# A nanobody against a DUF2790 protein from Oceanospirillaceae

The target was a DUF2790 domain-containing protein from Oceanospirillaceae, possibly a single domain of it, and the binder was a 125-residue nanobody. All structures and binding effects described here were predicted, and none was measured.

Target sequence: MSRLSYVLKYLTVIGILGFYGIAASAECRDFDAIAAANAKAASYFKDGEVFHPAVVQKVHNTSGRKEIASYIKTGEKRYSIFTLVDAECKVKFRKRTRQGD

Starting nanobody: QVQLQESGGGLVQAGGSLRLSCTTSGFPFEYYTFSWFRQAPGEEREFVGAIGPLSGKTDYADSVEGRFTISRDNAKNTFYLQMNSLKTEDTAVYYCARFNPLSPDSRDPESYDVWGQGTQVTVSS

Co-folded model of the target and the binder:
Amino acid sequence: MSRLSYVLKYLTVIGILGFYGIAASAECRDFDAIAAANAKAASYFKDGEVFHPAVVQKVHNTSGRKEIASYIKTGEKRYSIFTLVDAECKVKFRKRTRQGD
Amino acid sequence: QVQLQESGGGLVQAGGSLRLSCTTSGFPFEYYTFSWFRQAPGEEREFVGAIGPLSGKTDYADSVEGRFTISRDNAKNTFYLQMNSLKTEDTAVYYCARFNPLSPDSRDPESYDVWGQGTQVTVSS
């Protein structure tokens, strides 16, 4: 087995893993994180609707997790929903506050 | 890469039915709102209907309500437009689009950040 064939096998494996590491597992991009946060936040209500653009409030340096505020109305009632979105775009509820009547 | 692609367009007789598909890739499909728009020659793009994320609440233009149905299959990253009781005025290029989650209005074409290339639907009398 030649040295060149051996090197090509290693480069192929490194390339595949590097591609996944750069593209798939490094981060839930802001657009996707906002979509995920809004979808989950609205789902907490029977007729929840987004009424204001969500805000990425913080990106945690170590984990890359994003704190997102979503703004959901149901009828005339308005809520701020605060979630944490991980690198796989999974959403965890943090808290809810109701805006004044 | 984020991609949307329509399929299923063609020629159909008035009163007939047709089903369009929009296959997507490159993003977490289940969390997005999607819509169908259509455009006849010399006209602006017209909202046809939208389907929300997850369980998929739908919204339809008055001109198609009761005749068209939007559905989604999150496992296949695909959503559909079932068109029944077709009329000659339904003739258009049909586009699927992904809603920009920073926008509040799902009926405004400017609120959509990714579009398919369109598929022709022709309804003959």
């Amino acid at each position: 087995m030649s040295r060149l064939s051996y090197v090509l096998k290693y480069l192929t494996v490194i390339g595949i893993l590097g591609f996944y590491g750069i593209a798939a597992s490094a981060e839930c991009r802001d657009f996707d994180a906002i979509a995920a946060a809004n979808a989950k936040a609205a789902s907490y209500f029977k007729d929840g609707e987004v009424f204001h653009p969500a805000v990425v409030q913080k990106v945690h340096n170590t984990s890359g997790r994003k704190e997102i505020a979503s703004y959901i109305k149901t009828g005339e009632k308005r809520y701020s929903i605060f979630t944490l979105v991980d690198a796989e775009c999974k959403v965890k509820f943090r808290k809810r506050t109701r805006q004044g009547d | 890469q984020v991609q949307l692609q329509e399929s299923g367009g063609g020629l159909v007789q008035a009163g007939g039915s047709l089903r369009l598909s929009c296959t997507t890739s490159g993003f977490p499909f289940e969390y997005y709102t999607f819509s169908w728009f259509r455009q006849a020659p010399g006209e602006e793009r017209e909202f046809v209907g939208a389907i929300g994320p997850l369980s998929g609440k739908t919204d339809y233009a008055d001109s198609v309500e009761g005749r068209f149905t939007i559905s989604r299959d999150n496992a296949k990253n695909t959503f559909y437009l079932q068109m029944n009781s077709l009329k000659t005025e339904d003739t258009a290029v049909y586009y699927c689009a992904r809603f920009n989650p920073l926008s509040p209005d799902s009926r405004d074409p400017e609120s959509y950040d990714v579009w398919g290339q369109g598929t022709q639907v022709t309804v003959s009398s």

Numbering runs sequentially along each chain and follows no antibody scheme.

The site centred on a helical stretch of the target, where hydrophobic F31 and I34 and acidic D32 led into a patch of alanines, A35, A36 and A39. At the start, the binder's CDR1 lay against target D32 and the alanines, CDR2 met target A39, and CDR3 gathered around target F31 and I34. Each candidate carried one edit to the reference, meaning the best design up to that point.

## CDR1 and CDR2 on the alanine patch

For the Y31->F candidate, predicted affinity fell far below that of the starting reference. In CDR1, the tyrosine had covered target A35, A36 and A39, whereas phenylalanine no longer reached A39. Only the hydroxyl had gone, so it may have helped to extend or position the ring across this shallow surface.

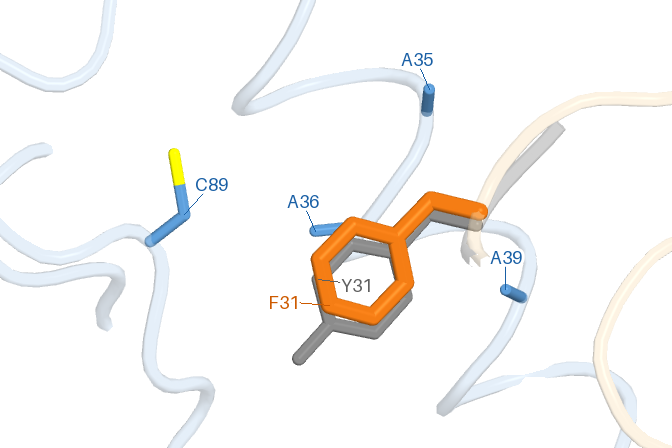
Binder edit Y31->F beside target A35, A36, A39 and C89, with the old side chain gray, the new one orange and target residues blue. Only one of the repeated predictions is pictured each time, with dashes for its possible hydrogen bonds; a bond that most other predictions lack is treated as absent in the text.

The CDR2 edit L54->G underperformed the reference by a wide margin in the predictions. Leucine had rested on target A39, and with glycine the complex could not be modelled reliably. Glycine removes the side chain and loosens the backbone, and either effect could have mattered.

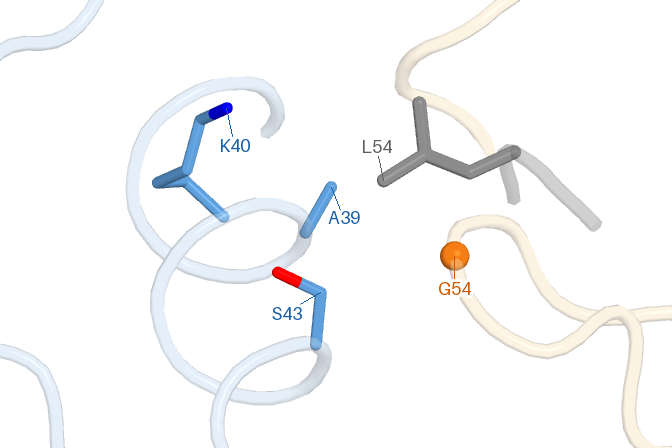
Binder edit L54->G with target A39, K40 and S43.

Next door in the binder, P53->V likely made a far poorer ligand than the reference. This proline had also leaned on target A39, and the valine candidate gave no dependable pose. Since the two residues are similar in size, the loss of proline's backbone restraint was a plausible cause.

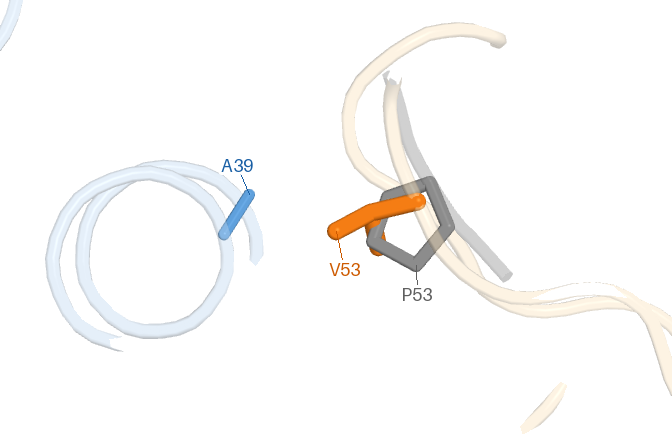
Binder edit P53->V with target A39.

## CDR3 between the helix and the neighbouring loop

Predicted binding improved with P104->V. The CDR3 proline had made no lasting contact, but valine settled against F51 and H52 in a target loop, whose aromatic rings suit a compact hydrophobic partner. Binder Y32 also gained packing and a backbone hydrogen bond with target D32, so the benefit may have extended beyond the edited position. This candidate became the reference.

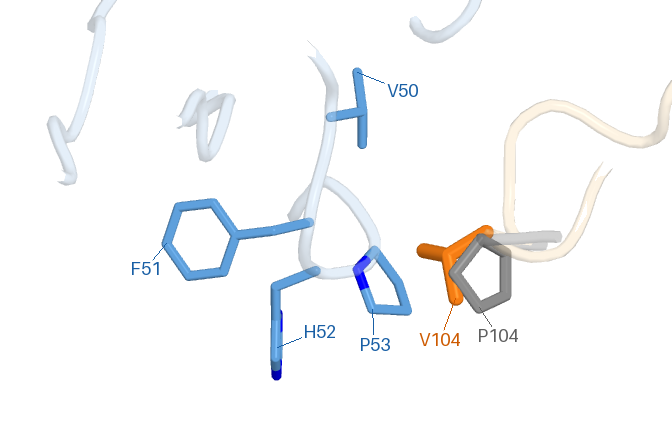
Binder edit P104->V with target V50, F51, H52 and P53.

P101->L was classed as strongly affinity-lowering in the modelling. Binder P101 had nestled among target F31, I34 and A35, with its backbone hydrogen-bonded to target N38. Leucine left the placement uncertain, which suggested that the small, rigid ring helped fit CDR3 to the helix.

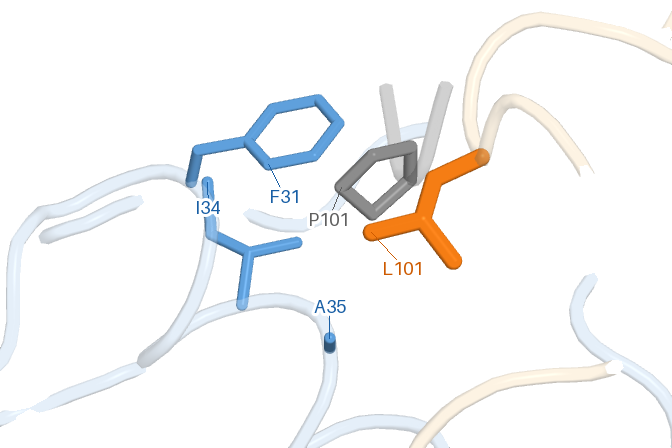
Binder edit P101->L with target F31, I34 and A35.

For V104->W, computed affinity fell relative to the reference. Tryptophan stayed on target F51 but lost H52. Binder Y32 also gave up its packing on target D32 and its hydrogen bonds to the backbone of target F31 and D32, as though the larger ring could be accommodated only at a cost to CDR1.

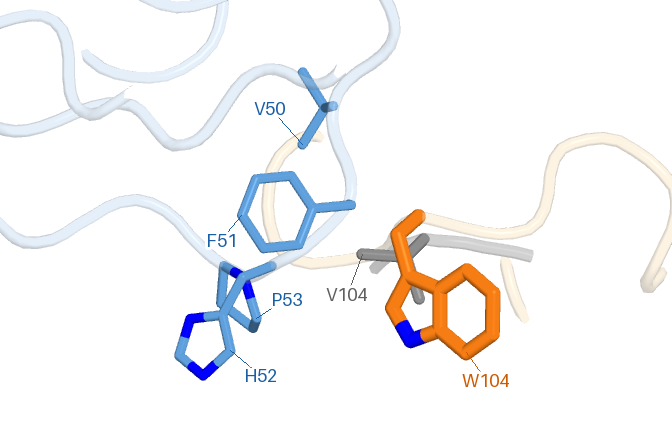
Binder edit V104->W with target V50, F51, H52 and P53.

## CDR1 and CDR2 along the helix

The binder's P53->R candidate was predicted to underperform the reference. Arginine kept target A39 and added N38, and binder K57 formed a salt bridge with target D47, although binder Y32 stopped packing against target D32. The gains apparently did not repay that loss and the removal of the proline.

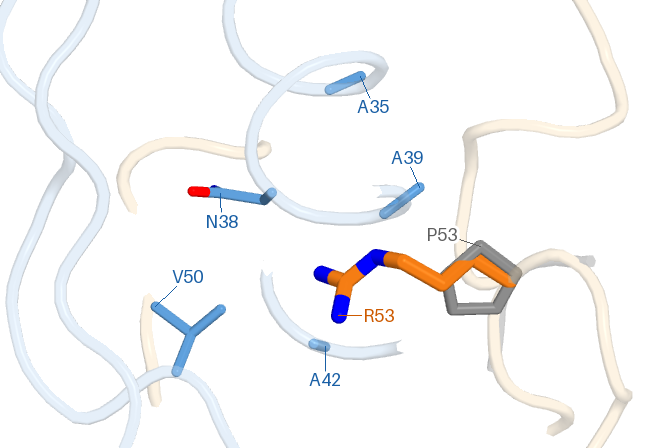
Binder edit P53->R with target A35, N38, A39, A42 and V50.

Y31->M was expected to give a much poorer binder than the reference. Like phenylalanine, methionine touched target A35 and A36 but missed A39. Neighbouring binder Y32 lost its hydrogen bonds to the target backbone and its packing on target D32, so the tyrosine at position 31 may have been steadying this part of CDR1.

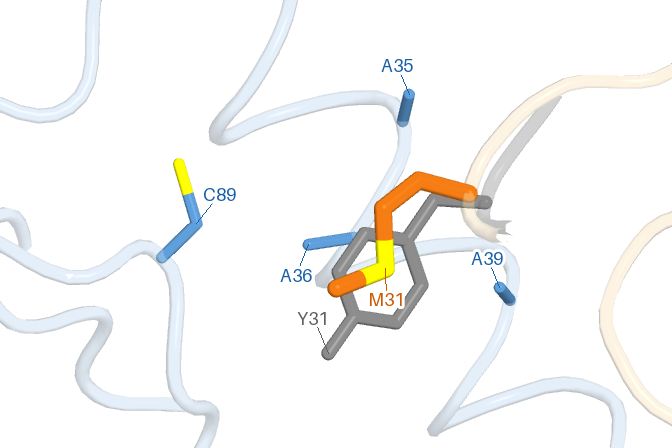
Binder edit Y31->M with target A35, A36, A39 and C89.

Modelled binding worsened with F27->I. The CDR1 phenylalanine had only grazed target D32, and isoleucine made no consistent contact. Binder Y32 and R98 gained packing on target F31, while Y32 again lost its bonds to the target backbone and its packing on target D32. Binder F27 probably contributed indirectly, by supporting the shape of the loop.

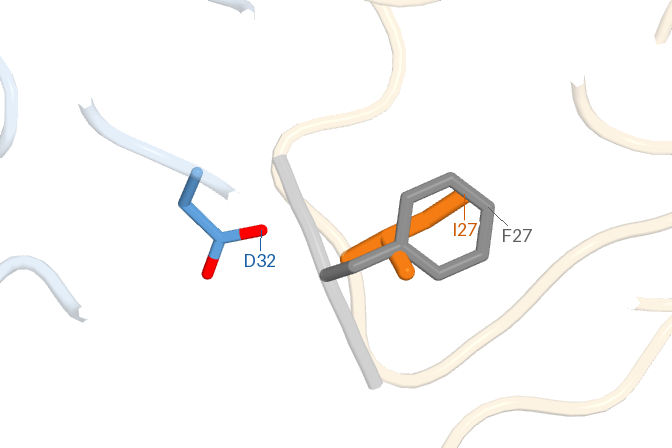
Binder edit F27->I with target D32.

## CDR3 around target F31 and F51

L102->Y came out of the predictions as affinity-enhancing. Tyrosine lay on target F31 and I34, as leucine had, and its broad ring may have covered that hydrophobic pair better. Binder Y32 and R98 also closed onto target F31, though Y32 lost its packing and backbone hydrogen bond with target D32. The edit joined V104 in the new reference.

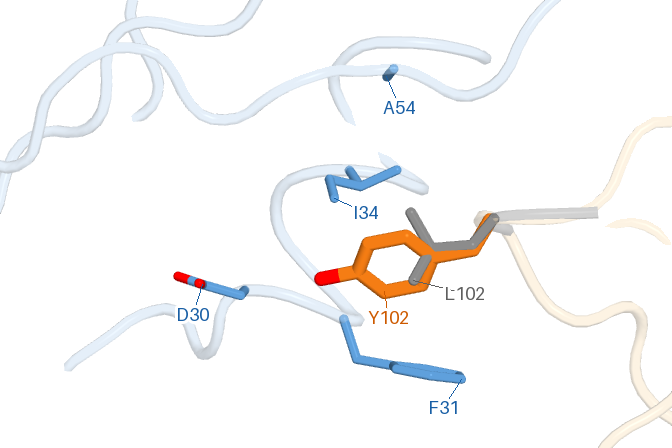
Binder edit L102->Y with target D30, F31, I34 and A54.

With R98->W, predicted affinity dropped steeply. Tryptophan still met target F31, but the nanobody shifted on the target, separating binder P101 from target I34 and binder D113 from target F31. A rigid indole seemed to fit poorly where the flexible arginine had shared F31 with its neighbours.

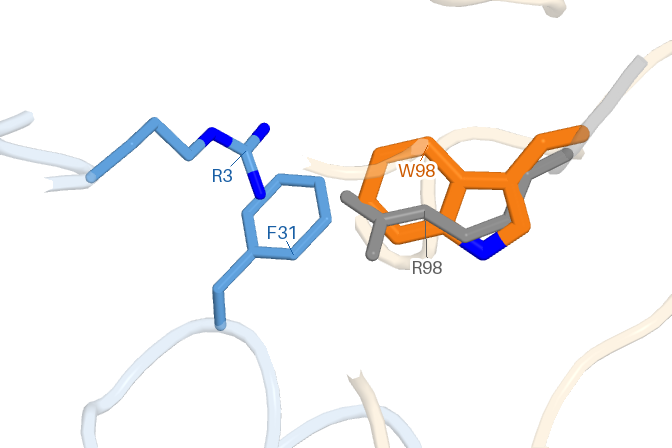
Binder edit R98->W with target R3 and F31.

V104->T stood far behind the reference in predicted binding. Threonine retained target F51 and, like tryptophan, lost H52. It has nearly valine's shape, with a hydroxyl in place of a methyl, and in this reference the added polarity may have made it harder to seat against both rings.

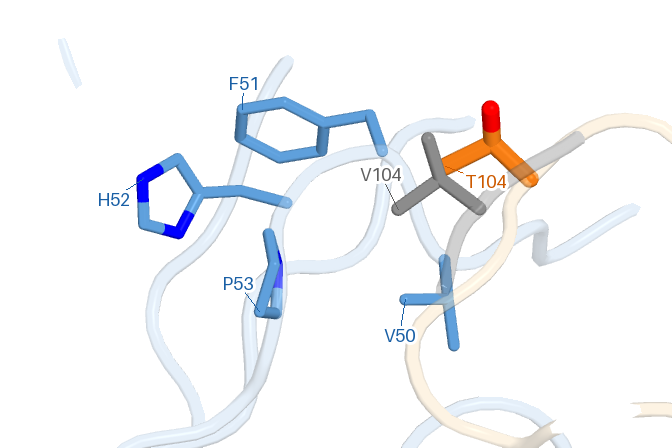
Binder edit V104->T with target V50, F51, H52 and P53.

P101->D was predicted to make a far weaker binder. As with leucine, no trustworthy pose emerged, so its contacts could not be read. Proline had packed against target F31, I34 and A35, a nonpolar setting in which a carboxylate would be costly to bury. Both replacements pointed to a need for proline's shape.

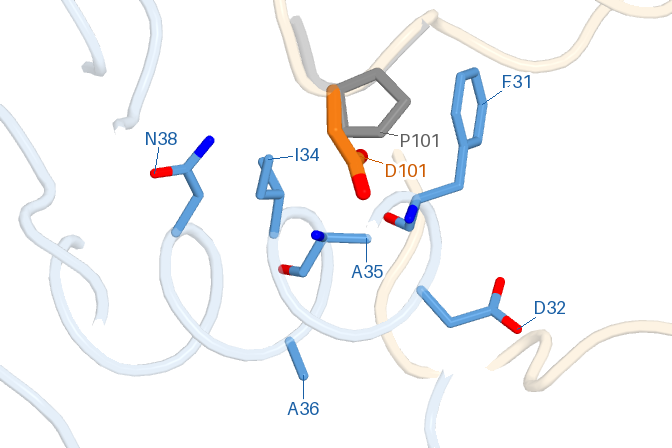
Binder edit P101->D, laid onto the earlier design's pose, with target F31, I34, A35 and N38.

## CDR2 between the helix and the target loop

Computed binding worsened greatly with binder P53->W. Tryptophan spread from target A39 onto N38, A42 and V50, so the contacts alone did not explain the result. Taken with valine and arginine, it suggested that the conformation proline gave CDR2 mattered more than extra contact area.

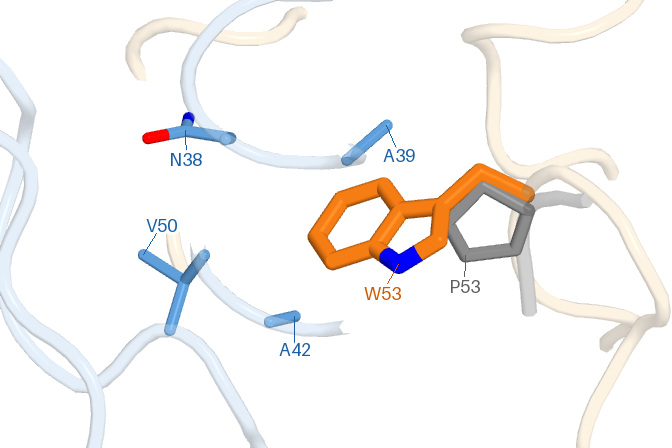
Binder edit P53->W with target N38, A39, A42 and V50.

G52->K was predicted to be affinity-enhancing. The CDR2 glycine had no stable contact, whereas lysine reached the backbone of target G48 and formed a hydrogen bond. A long side chain ending in an amine is well suited to an exposed loop carbonyl. Binder L54 also extended its packing to target K40 and S43. K52 was carried forward with Y102 and V104.

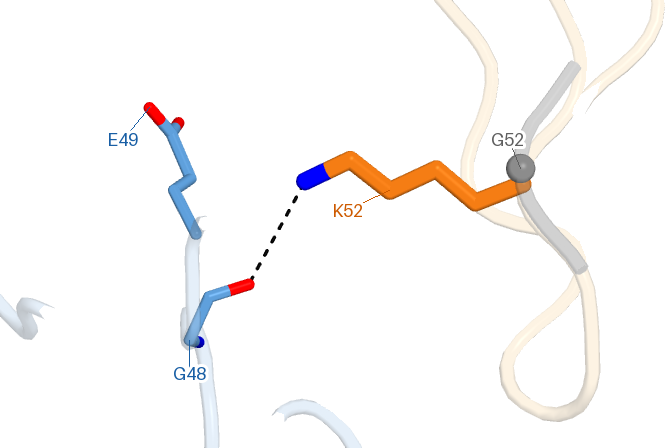
Binder edit G52->K with target G48 and E49.

## The flanks at binder positions 31 and 104

For Y31->L, predicted affinity stayed about level with this reference. By now the tyrosine lay on target A35, A36 and C89, hydrogen-bonded to the C89 backbone, and no longer touched A39. Leucine lacked that bond but packed against target D32, A36 and C89. The position may have become more forgiving once it no longer supplied the A39 contact, though different replacements had been tried earlier.

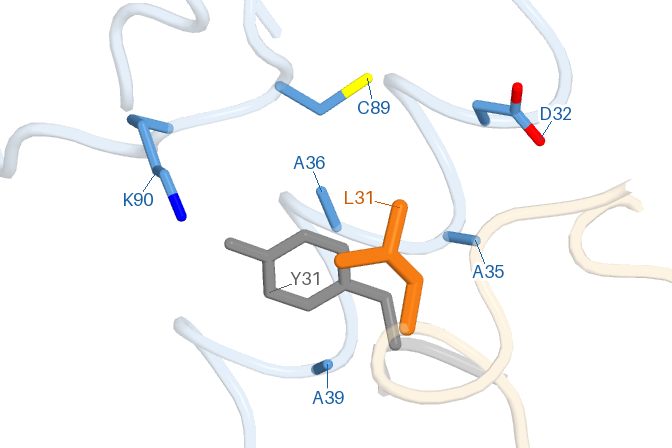
Binder edit Y31->L with target D32, A35, A36 and C89.

V104->P, a return to the starting residue, roughly matched the reference in the modelling. Proline kept target F51 and exchanged H52 for target P53. Binder D105 gained packing on target E49 and hydrogen bonds to the backbone of target V50, while binder N100 left target F31. The new loop contacts plausibly offset the losses, and valine was retained.

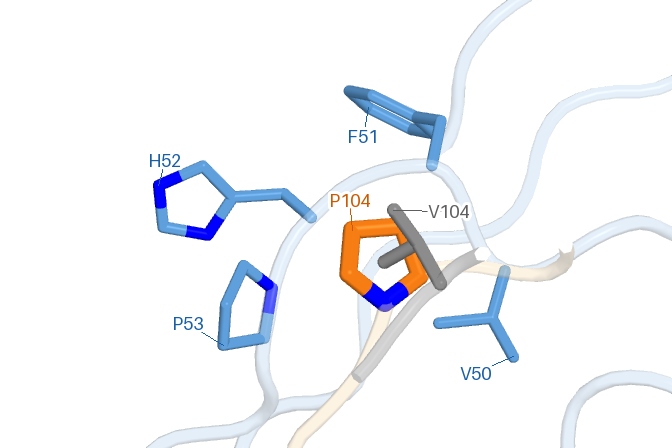
Binder edit V104->P with target V50, F51, H52 and P53.

Predicted binding more or less held with Y31->V. Valine covered target A35 and A36 without reaching C89, and binder L54 lost target K40. As leucine had suggested, the hydrogen bond to target C89 appeared dispensable. The reference kept its tyrosine.

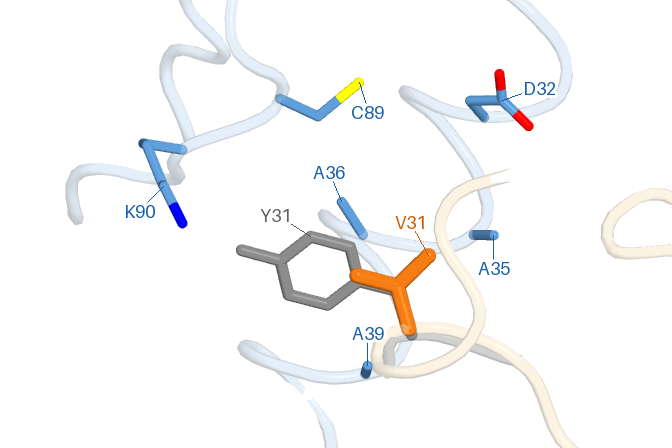
Binder edit Y31->V with target D32, A35, A36 and C89.

V104->T, now made alongside binder K52, was computed to be roughly affinity-preserving, and the reference was unchanged. This time threonine held both target F51 and H52 and also touched V50. The two threonine candidates differed only at binder position 52, so the lysine's hold on the same target loop may have made threonine easier to accommodate.

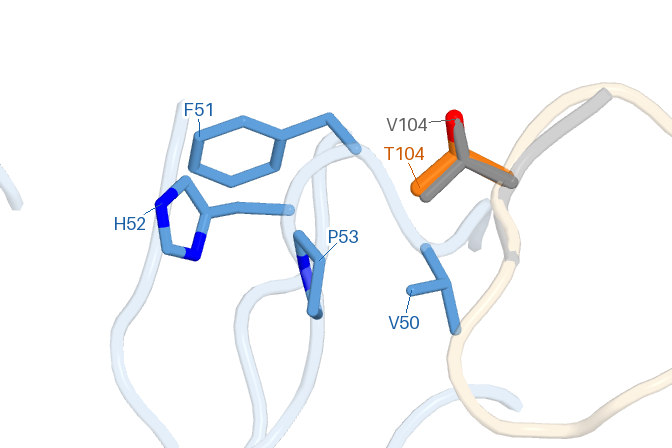
Binder edit V104->T with target V50, F51, H52 and P53.

## The interface as a whole

The best design combined G52->K, L102->Y and P104->V. Its predicted binding was far better than that of the start, and its interface was modelled with confidence.

Final nanobody: QVQLQESGGGLVQAGGSLRLSCTTSGFPFEYYTFSWFRQAPGEEREFVGAIKPLSGKTDYADSVEGRFTISRDNAKNTFYLQMNSLKTEDTAVYYCARFNPYSVDSRDPESYDVWGQGTQVTVSS

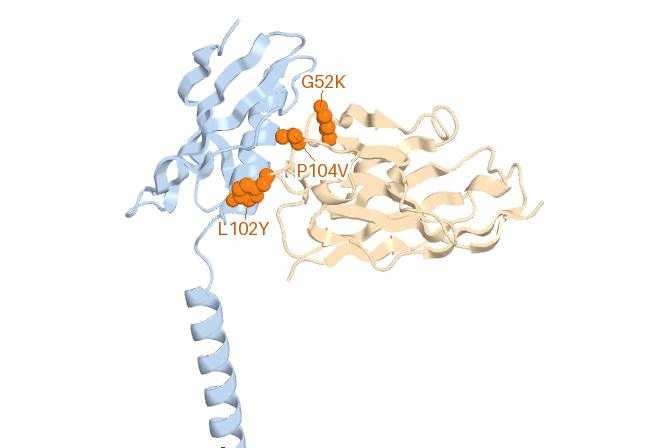
The whole final complex, with the target pale blue, the binder pale orange and side chains that differ from the start as orange spheres.

The predictions favored a binder that enclosed target F31 and I34 while also engaging the target loop from D47 to H52. On the helix, that meant a compact proline at binder position 101 and an aromatic tyrosine at 102, supported by binder Y32, R98, N100 and D113, with binder P53 and L54 over target A39. On the loop, it meant a long hydrogen-bond donor at binder position 52 and a small hydrophobic residue at 104, accompanied by the salt bridge from binder K57 to target D47.

Tyrosine at binder position 31 and valine at 104 were the most dependable choices. With K52 present, the predictions also accepted leucine or valine at 31 and proline or threonine at 104. They disfavored replacing binder P53 or P101, stripping the side chain from L54, exchanging F27 for isoleucine, and placing tryptophan at 98 or 104. Phenylalanine and methionine at binder position 31 were also costly in the references where they were tried.